Nanobody design against the bacterial UPF0235 protein CL55_00020140

The target is the bacterial UPF0235 protein CL55_00020140.

Target sequence: MMPIWLKQTPTGIVLHLHCQPGAKLTKVVGLHDGCLKISLQAPALENKANEMLLSWLSKQLRVPQKQIQLLSGQSSRIKRVEIWGSITPEQIAQALSP

Starting nanobody, numbered sequentially along the chain: EVQLVESGGRLVRTGGSLRLSCAASGFTSGIYNMGWFRQAPGKEREVVAAIRWSDGTTWHADFVKGRFTISRDNAKNTVYLQMNSLKPEDTAVYYCAARDVSRYTGGDDLWYWGQGTQVTVSS

Backbone model:
């Protein structure tokens, strides 16, 4: 039972995200084209938005930030982020559900 | 052609130590990360430890923390697993695996796997 925006890998789980910087709040907005849509309270500078995303995910998932890695989408709204470890898809979905 | 060759698996007694090695070759753009995995008879393969090649960041599964340590020799494209305080439940085929930088597309599982090395821990 895997949400469409999650994919199992040998070392963990990859999140397929659609990120929208420049928002008033960092939060899950919903689903968009097979991705989990996340608004980010960060300036439209790619480094700041990416830093906010990884830090926010670390807090929401209660996973050390070093276990969270931006795999693709450094300069794109469509991002793939890998979470290393034994956290389950169910735990991720519960933490990031509306 | 990408190849991963594990070595070092053998029979040891409970409480003993082993060091596994995995030499990687054939990666044209380099290694993104590598890991050690294991599979006991009748069980699913599970991740033991992983290392990010660019900066050496490591991760270890909770069931081996304090006992196993992943490390690397970056110049030789070789990863190691130091296994201490071995238990019978550590008995498994241990696999080395790596992800190629040029095959990294996010979300896609482009891992290469070795043939495995048998570790047997007796009572």
């Amino acid at each position: 039972m895997m949400p469409i925006w999650l994919k199992q890998t040998p070392t963990g789980i990859v999140l397929h995200l659609h990120c929208q910087p420049g928002a008033k709040l960092t939060k899950v907005v919903g689903l968009h084209d097979g991705c989990l849509k996340i608004s980010l309270q960060a300036p439209a500078l790619e480094n700041k938005a990416n830093e906010m995303l990884l830090s926010w995910l670390s807090k929401q998932l209660r996973v050390p930030q070093k276990q969270i890695q931006l795999l693709s989408g450094q300069s794109s709204r469509i991002k793939r982020v890998e979470i290393w470890g034994s956290i389950t898809p169910e735990q991720i979905a519960q933490a990031l559900s509306p | 052609e990408v190849q991963l060759v594990e070595s070092g698996g053998r029979l040891v007694r409970t409480g003993g130590s082993l060091r596994l090695s995995c030499a990687a070759s054939g990666f044209t753009s380099g290694i993104y990360n590598m890991g050690w995995f294991r599979q006991a008879p009748g069980k699913e393969r599970e991740v033991v430890a992983a290392i990010r090649w660019s900066d050496g960041t490591t991760w270890h599964a909770d069931f081996v923390k304090g006992r196993f340590t992943i490390s690397r020799d970056n110049a030789k494209n070789t990863v190691y697993l130091q296994m201490n305080s071995l238990k019978p439940e550590d008995t498994a085929v241990y696999y080395c695996a790596a992800r190629d930088v040029s095959r990294y597309t996010g979300g896609d599982d482009l891992w290469y796997w070795g043939q495995g090395t048998q570790v047997t821990v007796s009572s």

All structures here are predicted, and every binding outcome is computed from them rather than measured.

1. The first candidate carries Tyr32Val in CDR1, where the tyrosine hydrogen bonds to target Gln69 and lies against both it and Leu71. The predicted effect on binding is favorable, and this becomes the parent sequence. Valine only grazes those residues, but binder Asn33, Arg52 and Trp59 gain hydrogen bonds to the target's Gln69, Ile68 backbone and Gln67, respectively. The smaller side chain may let its neighbors settle closer.

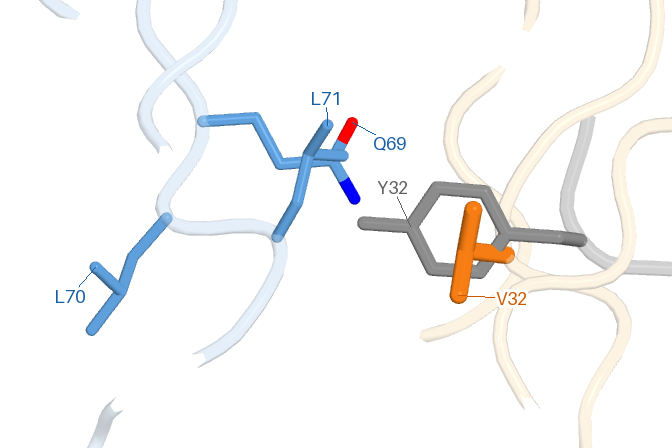
Tyr32Val beside target Gln69 and Leu71, with the old side chain gray, the new one orange and target residues blue. Only one of the repeated predictions is pictured each time, with dashes for its possible hydrogen bonds; the text counts only contacts that most of the models share.

2. Asn33Phe replaces a CDR1 asparagine that hydrogen bonds to target Gln69 and rests on Trp84. Predicted affinity is greatly reduced, and the parent sequence stays. The nanobody cannot be placed reliably, so there are no new contacts to read. A phenyl ring cannot make that hydrogen bond and may be too large for the space.

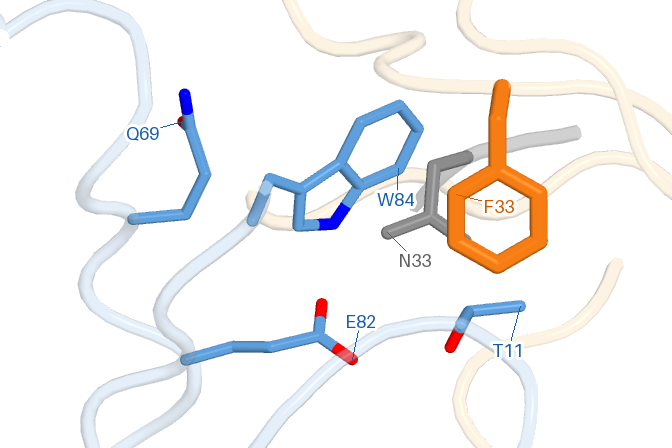
Asn33Phe with target Gln69, Glu82 and Trp84.

3. This candidate combines Val32Ile and Asn33Thr with Arg99Leu and Val101Ala in CDR3. Val32 grazes target Gln69 and Leu71, Asn33 bonds to Gln69, and Val101 brushes target Leu71 and Arg80. Arg99 lies on Leu71 and pairs with target Glu82, close to the like-charged Arg80. With these applied, binding is predicted to be roughly maintained, and the parent sequence is kept. Ile32 reaches Leu71, Thr33 preserves the Gln69 bond, and the Ala101 backbone bonds to Arg80. Leu99 sheds both a salt bridge and a repulsion, which may offset each other.

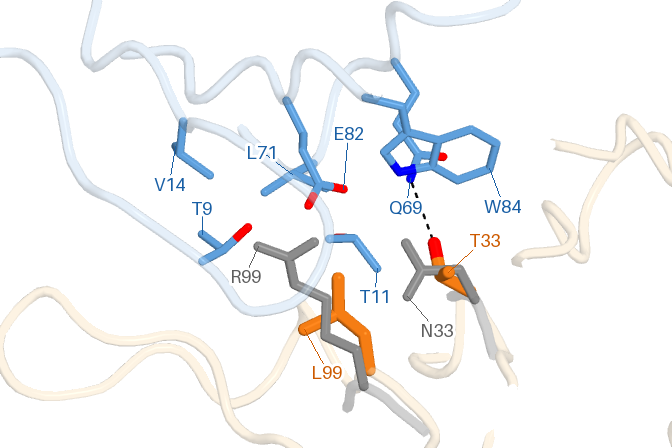
Arg99Leu and Asn33Thr with target Gln69, Leu71, Glu82 and Trp84.

4. The binder is changed by Thr57Ile, Arg99Leu, Val101Ala and Asp108Lys. Thr57 in CDR2 rests on target Lys66, Arg99 and Val101 sit by target Leu71, and Asp108 in CDR3 forms a salt bridge with target Lys7. What follows is a predicted impairment, so none is kept. Ile57 still meets Lys66, but Lys108 finds no stable partner, and binder Trp59 loses its bond to target Gln67. Reversing the charge beside Lys7 is a plausible cost, though it is not tested alone.

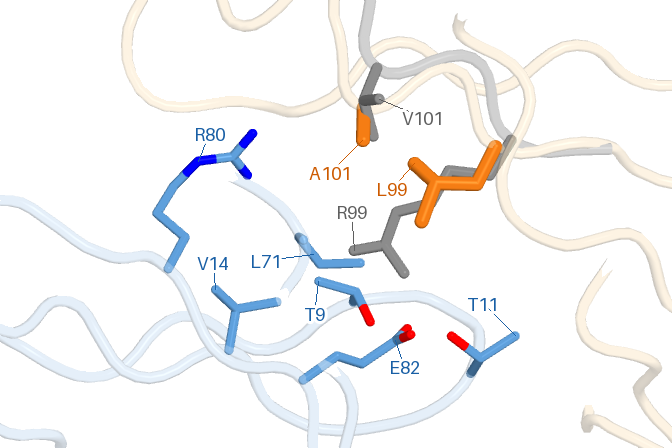
Arg99Leu and Val101Ala with target Leu71, Arg80 and Glu82.

5. Next come Asn33Thr, Thr57Val, Arg99Leu and Asp108Asn, at positions contacting target Gln69, Lys66, Glu82 and Lys7, respectively. Against the parent sequence, the candidate is predicted to be a better binder, and all four are carried forward. Thr33 retains the Gln69 bond, Val57 lies on Lys66, and Asn108 hydrogen bonds to Lys7. Binder Leu99 and Val101 both cover target Leu71. Nonpolar packing and relief from repulsion by target Arg80 may outweigh two lost salt bridges, but no single mutation can take the credit.

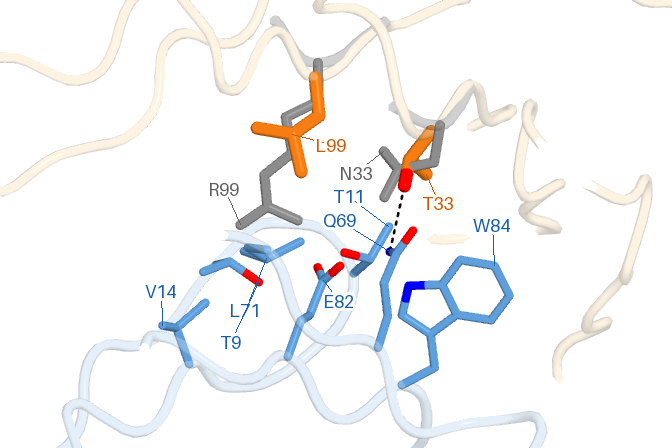
Asn33Thr and Arg99Leu with target Gln69, Leu71, Glu82 and Trp84.

6. Val32Asn comes with three CDR2 mutations, Ala50Ile, Val57Asp and Trp59Tyr. Val32 lightly touches target Gln69 and Leu71, Val57 meets target Lys66, and Ala50 and Trp59 lie against target Trp84. The computed effect on binding is strongly detrimental, and the parent sequence stands. No dependable binding arrangement emerges. Enlarging one partner of Trp84 while shrinking another may spoil the fit around its ring.

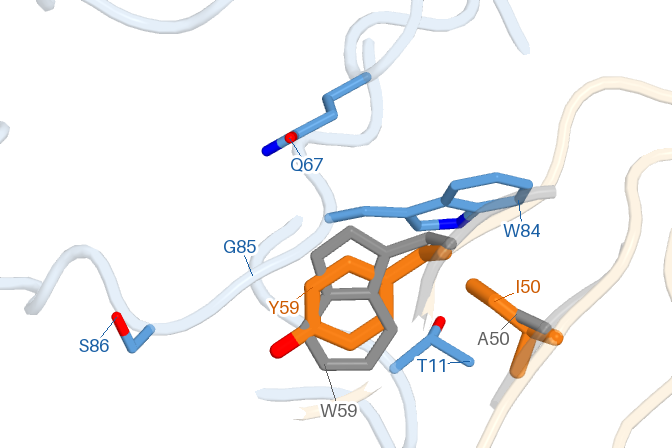
Trp59Tyr and Ala50Ile, overlaid on the parent pose, with target Gln67, Trp84 and Gly85.

7. This candidate carries Val32Thr, Val57Phe, Gly107Asp and Asp109Leu. Val32 skims target Gln69 and Leu71, and Val57 rests on target Lys66. In CDR3, Gly107 brushes target Lys7 and Asp109 pairs with target Arg80. Modelled affinity falls sharply, and the set is dropped. Phe57 now also reaches target Trp84, but Leu109 cannot form the salt bridge, and binder Thr33 loses its bond to Gln69. Those polar losses probably exceed anything the added ring supplies.

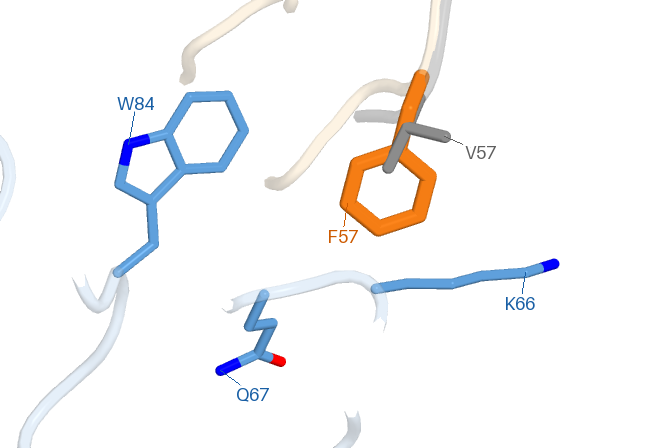
Val57Phe with target Lys66, Gln67 and Trp84.

8. Val32Leu, Thr33Arg, Val57Thr and Val101Leu alter two valines beside target Leu71, the threonine bonded to target Gln69 and the valine on target Lys66. With these applied, binding is expected to be much reduced, so the parent sequence remains. The complex is too uncertain to assign contacts. A long, charged arginine at position 33 is a reasonable suspect, given the earlier result with phenylalanine.

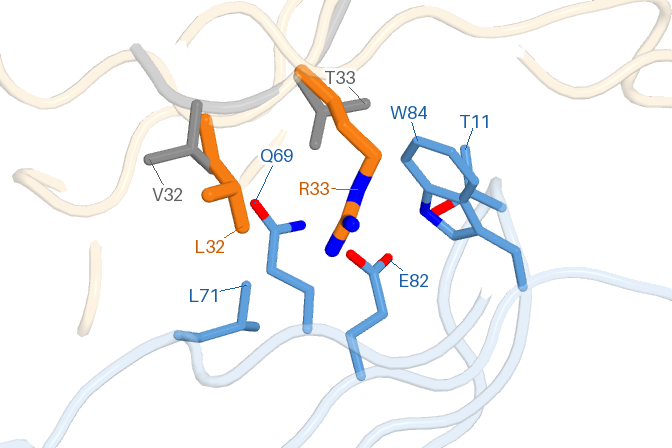
Thr33Arg and Val32Leu, overlaid on the parent pose, with target Gln69, Leu71 and Trp84.

9. The binder now takes Val32Ile, Arg52Gln, Val57Leu and Tyr104Ile. Arg52 in CDR2 hydrogen bonds to the target's Lys66 backbone and lies along its Gln69 and Trp84. Val32 grazes Gln69, Val57 touches Lys66, and Tyr104 in CDR3 leans on target Arg80. A severe impairment of predicted binding follows, and nothing is retained. The nanobody has no well-defined placement. Glutamine may be too short to replace arginine's contacts, although the other mutations could also be responsible.

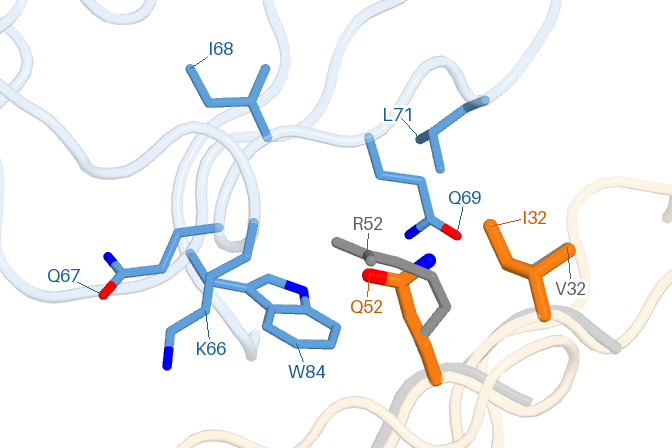
Arg52Gln and Val32Ile, overlaid on the parent pose, with target Lys66, Gln69, Leu71 and Trp84.

10. Val57Tyr, Val101Phe, Gly107Tyr and Trp111Phe each introduce an aromatic residue. The first three positions adjoin target Lys66, Leu71 and Lys7, respectively, while Trp111 in CDR3 covers target Pro10 and Thr11. The candidate is predicted to bind far more poorly than the parent sequence and is set aside. Phe111 reaches only Pro10, and Tyr107 makes no lasting contact. Binder Asn108 loses its bond to Lys7, and Asp109 its salt bridge to target Arg80, suggesting that CDR3 sits less well.

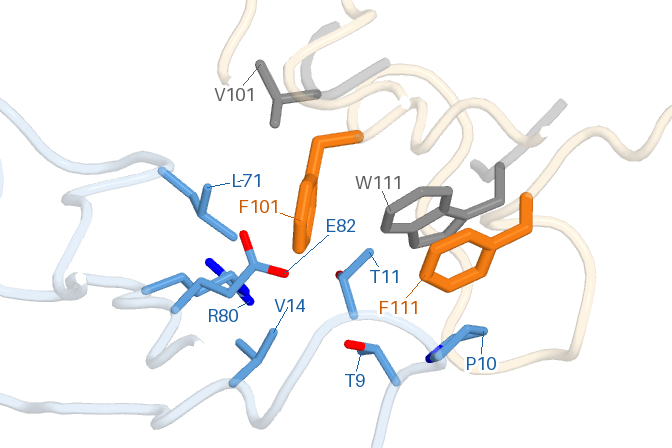
Trp111Phe and Val101Phe with target Pro10, Thr11, Leu71 and Arg80.

11. Trp53Leu in CDR2 joins Tyr104Arg, Thr105Val and Leu110Lys in CDR3. Of the old residues, only Tyr104 consistently touches the target, at Arg80. The predicted effect on binding is favorable, making this the new parent sequence. Arg104 still lies on Arg80, near its positive charge and that of target Lys7, while the other three make no stable contact. Binder Thr33 loses its packing against target Trp84, and Asn108 its bond to Lys7. These contacts do not explain the gain.

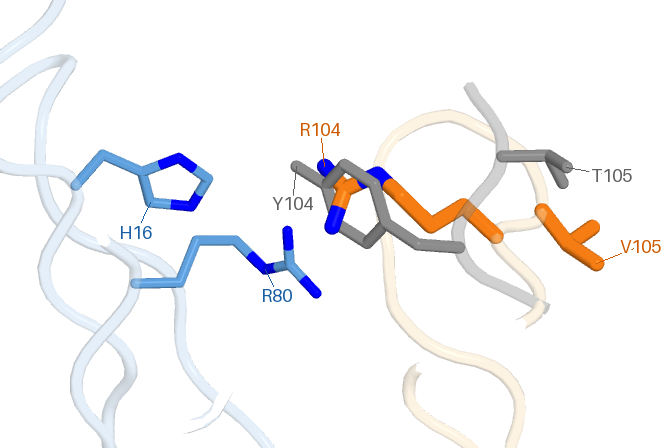
Tyr104Arg and Thr105Val with target His16 and Arg80.

12. Val101Ala, Ser102Leu, Arg104Tyr and Asn108Tyr all fall in CDR3. Val101 rests on target Leu71, Arg104 meets target Arg80, Asn108 grazes target Lys7, and Ser102 has no regular partner. Predicted affinity is reduced, and the parent sequence is kept. Yet the Ala101 backbone bonds to Arg80, Tyr104 bonds to target His16, and Tyr108 lies against Lys7. The interface looks richer, so the contacts leave the decline unexplained.

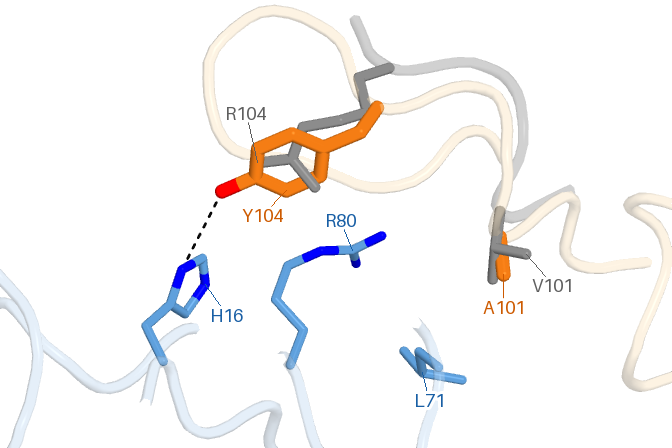
Arg104Tyr and Val101Ala with target His16, Leu71 and Arg80.

13. This candidate has Thr33Phe, Ile51Tyr, Arg104Glu and Gly107Gln. Thr33 bonds to target Gln69, Ile51 in CDR2 brushes target Trp84, Arg104 lies on target Arg80, and the Gly107 backbone bonds to target Lys7. With these applied, computed binding is greatly reduced, and they are discarded. No trustworthy pose is found. Glutamate might seem suited to the basic neighbors of position 104, but any benefit could be masked by phenylalanine at 33.

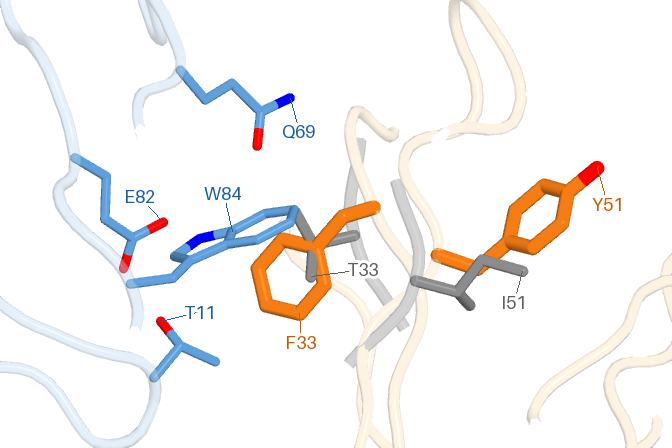
Thr33Phe and Ile51Tyr with target Gln69, Glu82 and Trp84.

14. Val57Thr, Leu99Arg, Arg104Tyr and Asn108Asp return four positions to their starting residues. Val57 and Arg104 rest on target Lys66 and Arg80, Leu99 skims target Leu71 and Glu82, and Asn108 skims target Lys7. What follows is a predicted impairment, so the parent sequence holds. Arg99 regains the Glu82 salt bridge along with the repulsion from Arg80, but Asp108 only brushes Lys7. Binder Val101 loses its packing on Leu71, and Gly107 its bond to Lys7, which may account for the decline.

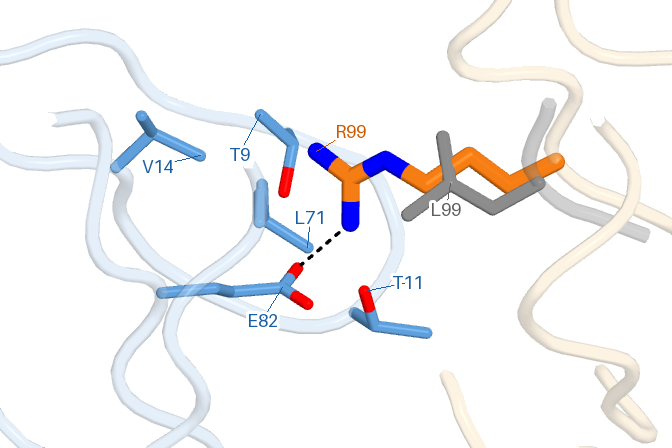
Leu99Arg with target Val14, Leu71 and Glu82.

15. Val57Leu alone adds one carbon to the side chain resting on target Lys66. Against the parent sequence, it is predicted to give a far poorer binder and is not adopted. Leu57 still touches Lys66, but over in CDR3, Gly107 loses its backbone bond to target Lys7 and Arg104 is no longer near that lysine. The longer, differently branched side chain may shift how the whole nanobody sits. It could also have contributed to the result for candidate 9.

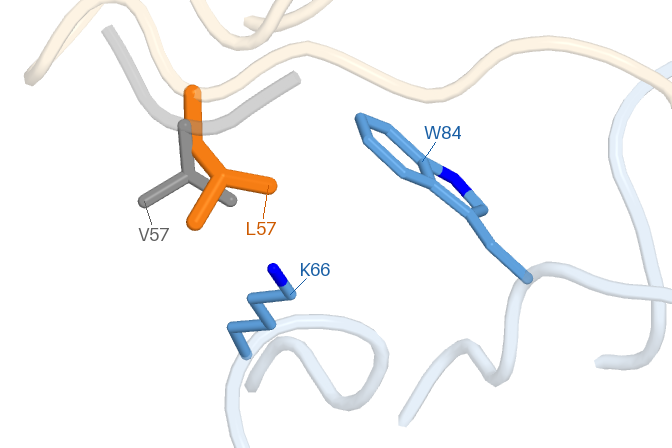
Val57Leu with target Lys66 and Trp84.

16. Thr33Phe, now on its own, replaces the threonine that hydrogen bonds to target Gln69. The modelled effect on binding is strongly detrimental, and threonine stays. As with Asn33Phe, the nanobody finds no convincing position on the target. The same result in two backgrounds suggests that this site needs a compact side chain able to hydrogen bond.

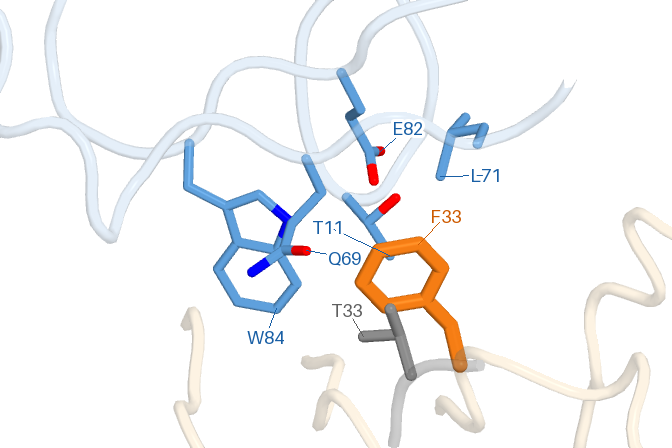
Thr33Phe with target Gln69, Leu71, Glu82 and Trp84.

17. Ser29Leu changes a CDR1 serine that has no persistent contact with the target. Predicted affinity is essentially unchanged, and the parent sequence is retained. Leucine does not engage the target either, so the position probably lies outside the binding surface, where added hydrophobicity gains nothing.

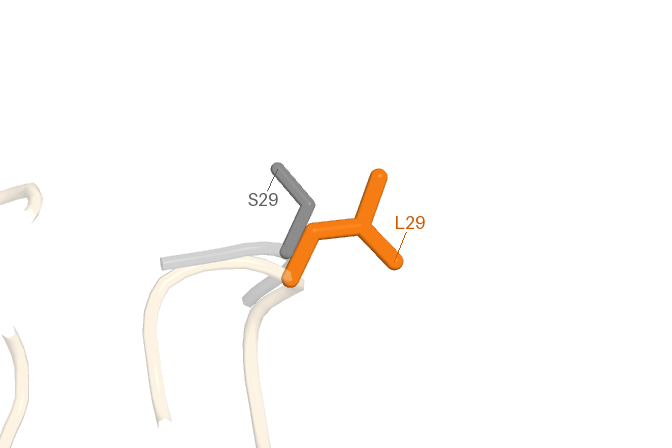
Ser29Leu, with no target residue near enough to be drawn.

18. Thr33Ser, Arg104Met, Asp109Pro and Trp111Arg come together. Thr33 bonds to target Gln69, Arg104 and Asp109 engage target Arg80, and Trp111 covers target Pro10 and Thr11. With these applied, binding is expected to be much weaker, and the candidate is dropped. Its placement is too uncertain to interpret. Proline cannot keep the salt bridge and constrains the loop, while arginine removes an aromatic surface, so several losses may add up.

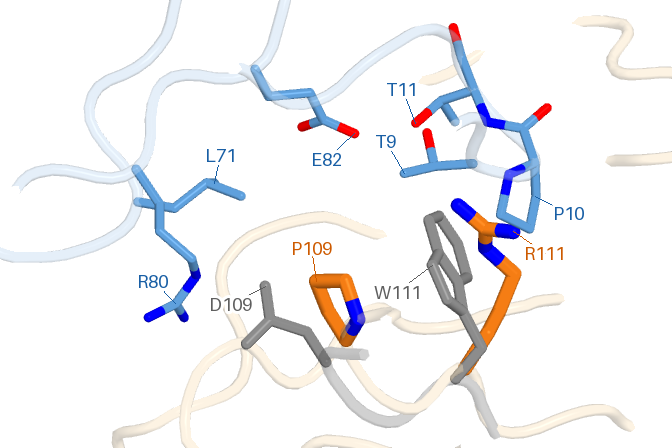
Trp111Arg and Asp109Pro, overlaid on the parent pose, with target Pro10, Thr11 and Arg80.

The best design is candidate 11, which has a confidently modelled interface and is predicted to bind far better than the start. It carries Tyr32Val, Asn33Thr, Trp53Leu, Thr57Val, Arg99Leu, Tyr104Arg, Thr105Val, Asp108Asn and Leu110Lys.

Final sequence: EVQLVESGGRLVRTGGSLRLSCAASGFTSGIVTMGWFRQAPGKEREVVAAIRLSDGVTWHADFVKGRFTISRDNAKNTVYLQMNSLKPEDTAVYYCAALDVSRRVGGNDKWYWGQGTQVTVSS

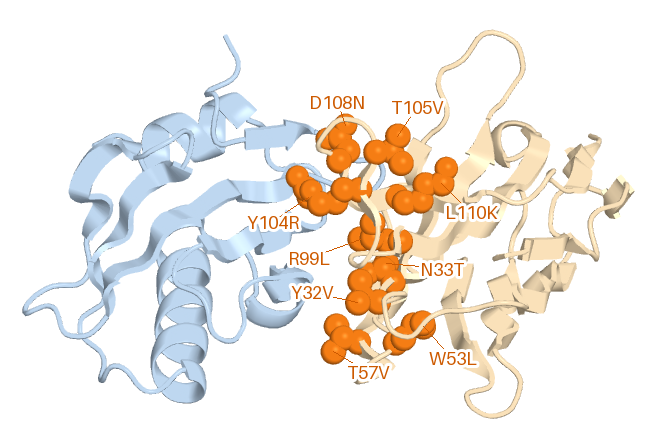
The whole final complex, with the target pale blue, the binder pale orange and side chains that differ from the start as orange spheres.

The predictions favor a binder with compact side chains facing target Gln69 and Lys66: valine rather than tyrosine at 32, a small hydrogen-bonding residue such as threonine at 33, and valine at 57. These preferences have the firmest support, because single mutations test all three positions.

Elsewhere, the favored design surrounds target Trp84 with binder Ala50, Arg52 and Trp59, with Arg52 also bonding to the target's Lys66 backbone. The binder's aromatic Phe37, Trp111 and Trp113 cover target Pro10. In CDR3, nonpolar Val101 rests on target Leu71, acidic Asp109 pairs with target Arg80, and the Gly107 backbone bonds to target Lys7. These positions change only in groups or not at all, so their individual importance is inferred. Binder Leu99, Arg104 and Asn108 likewise belong to favorable combinations without being proven alone.

The predictions argue against bulk at 33, anything larger than valine at 57, and combinations that disturb the packing around target Trp84 and Pro10 or remove the salt bridge to target Arg80. An added hydrogen bond or salt bridge does not by itself signal better predicted binding, so each mutation is best judged across the whole interface.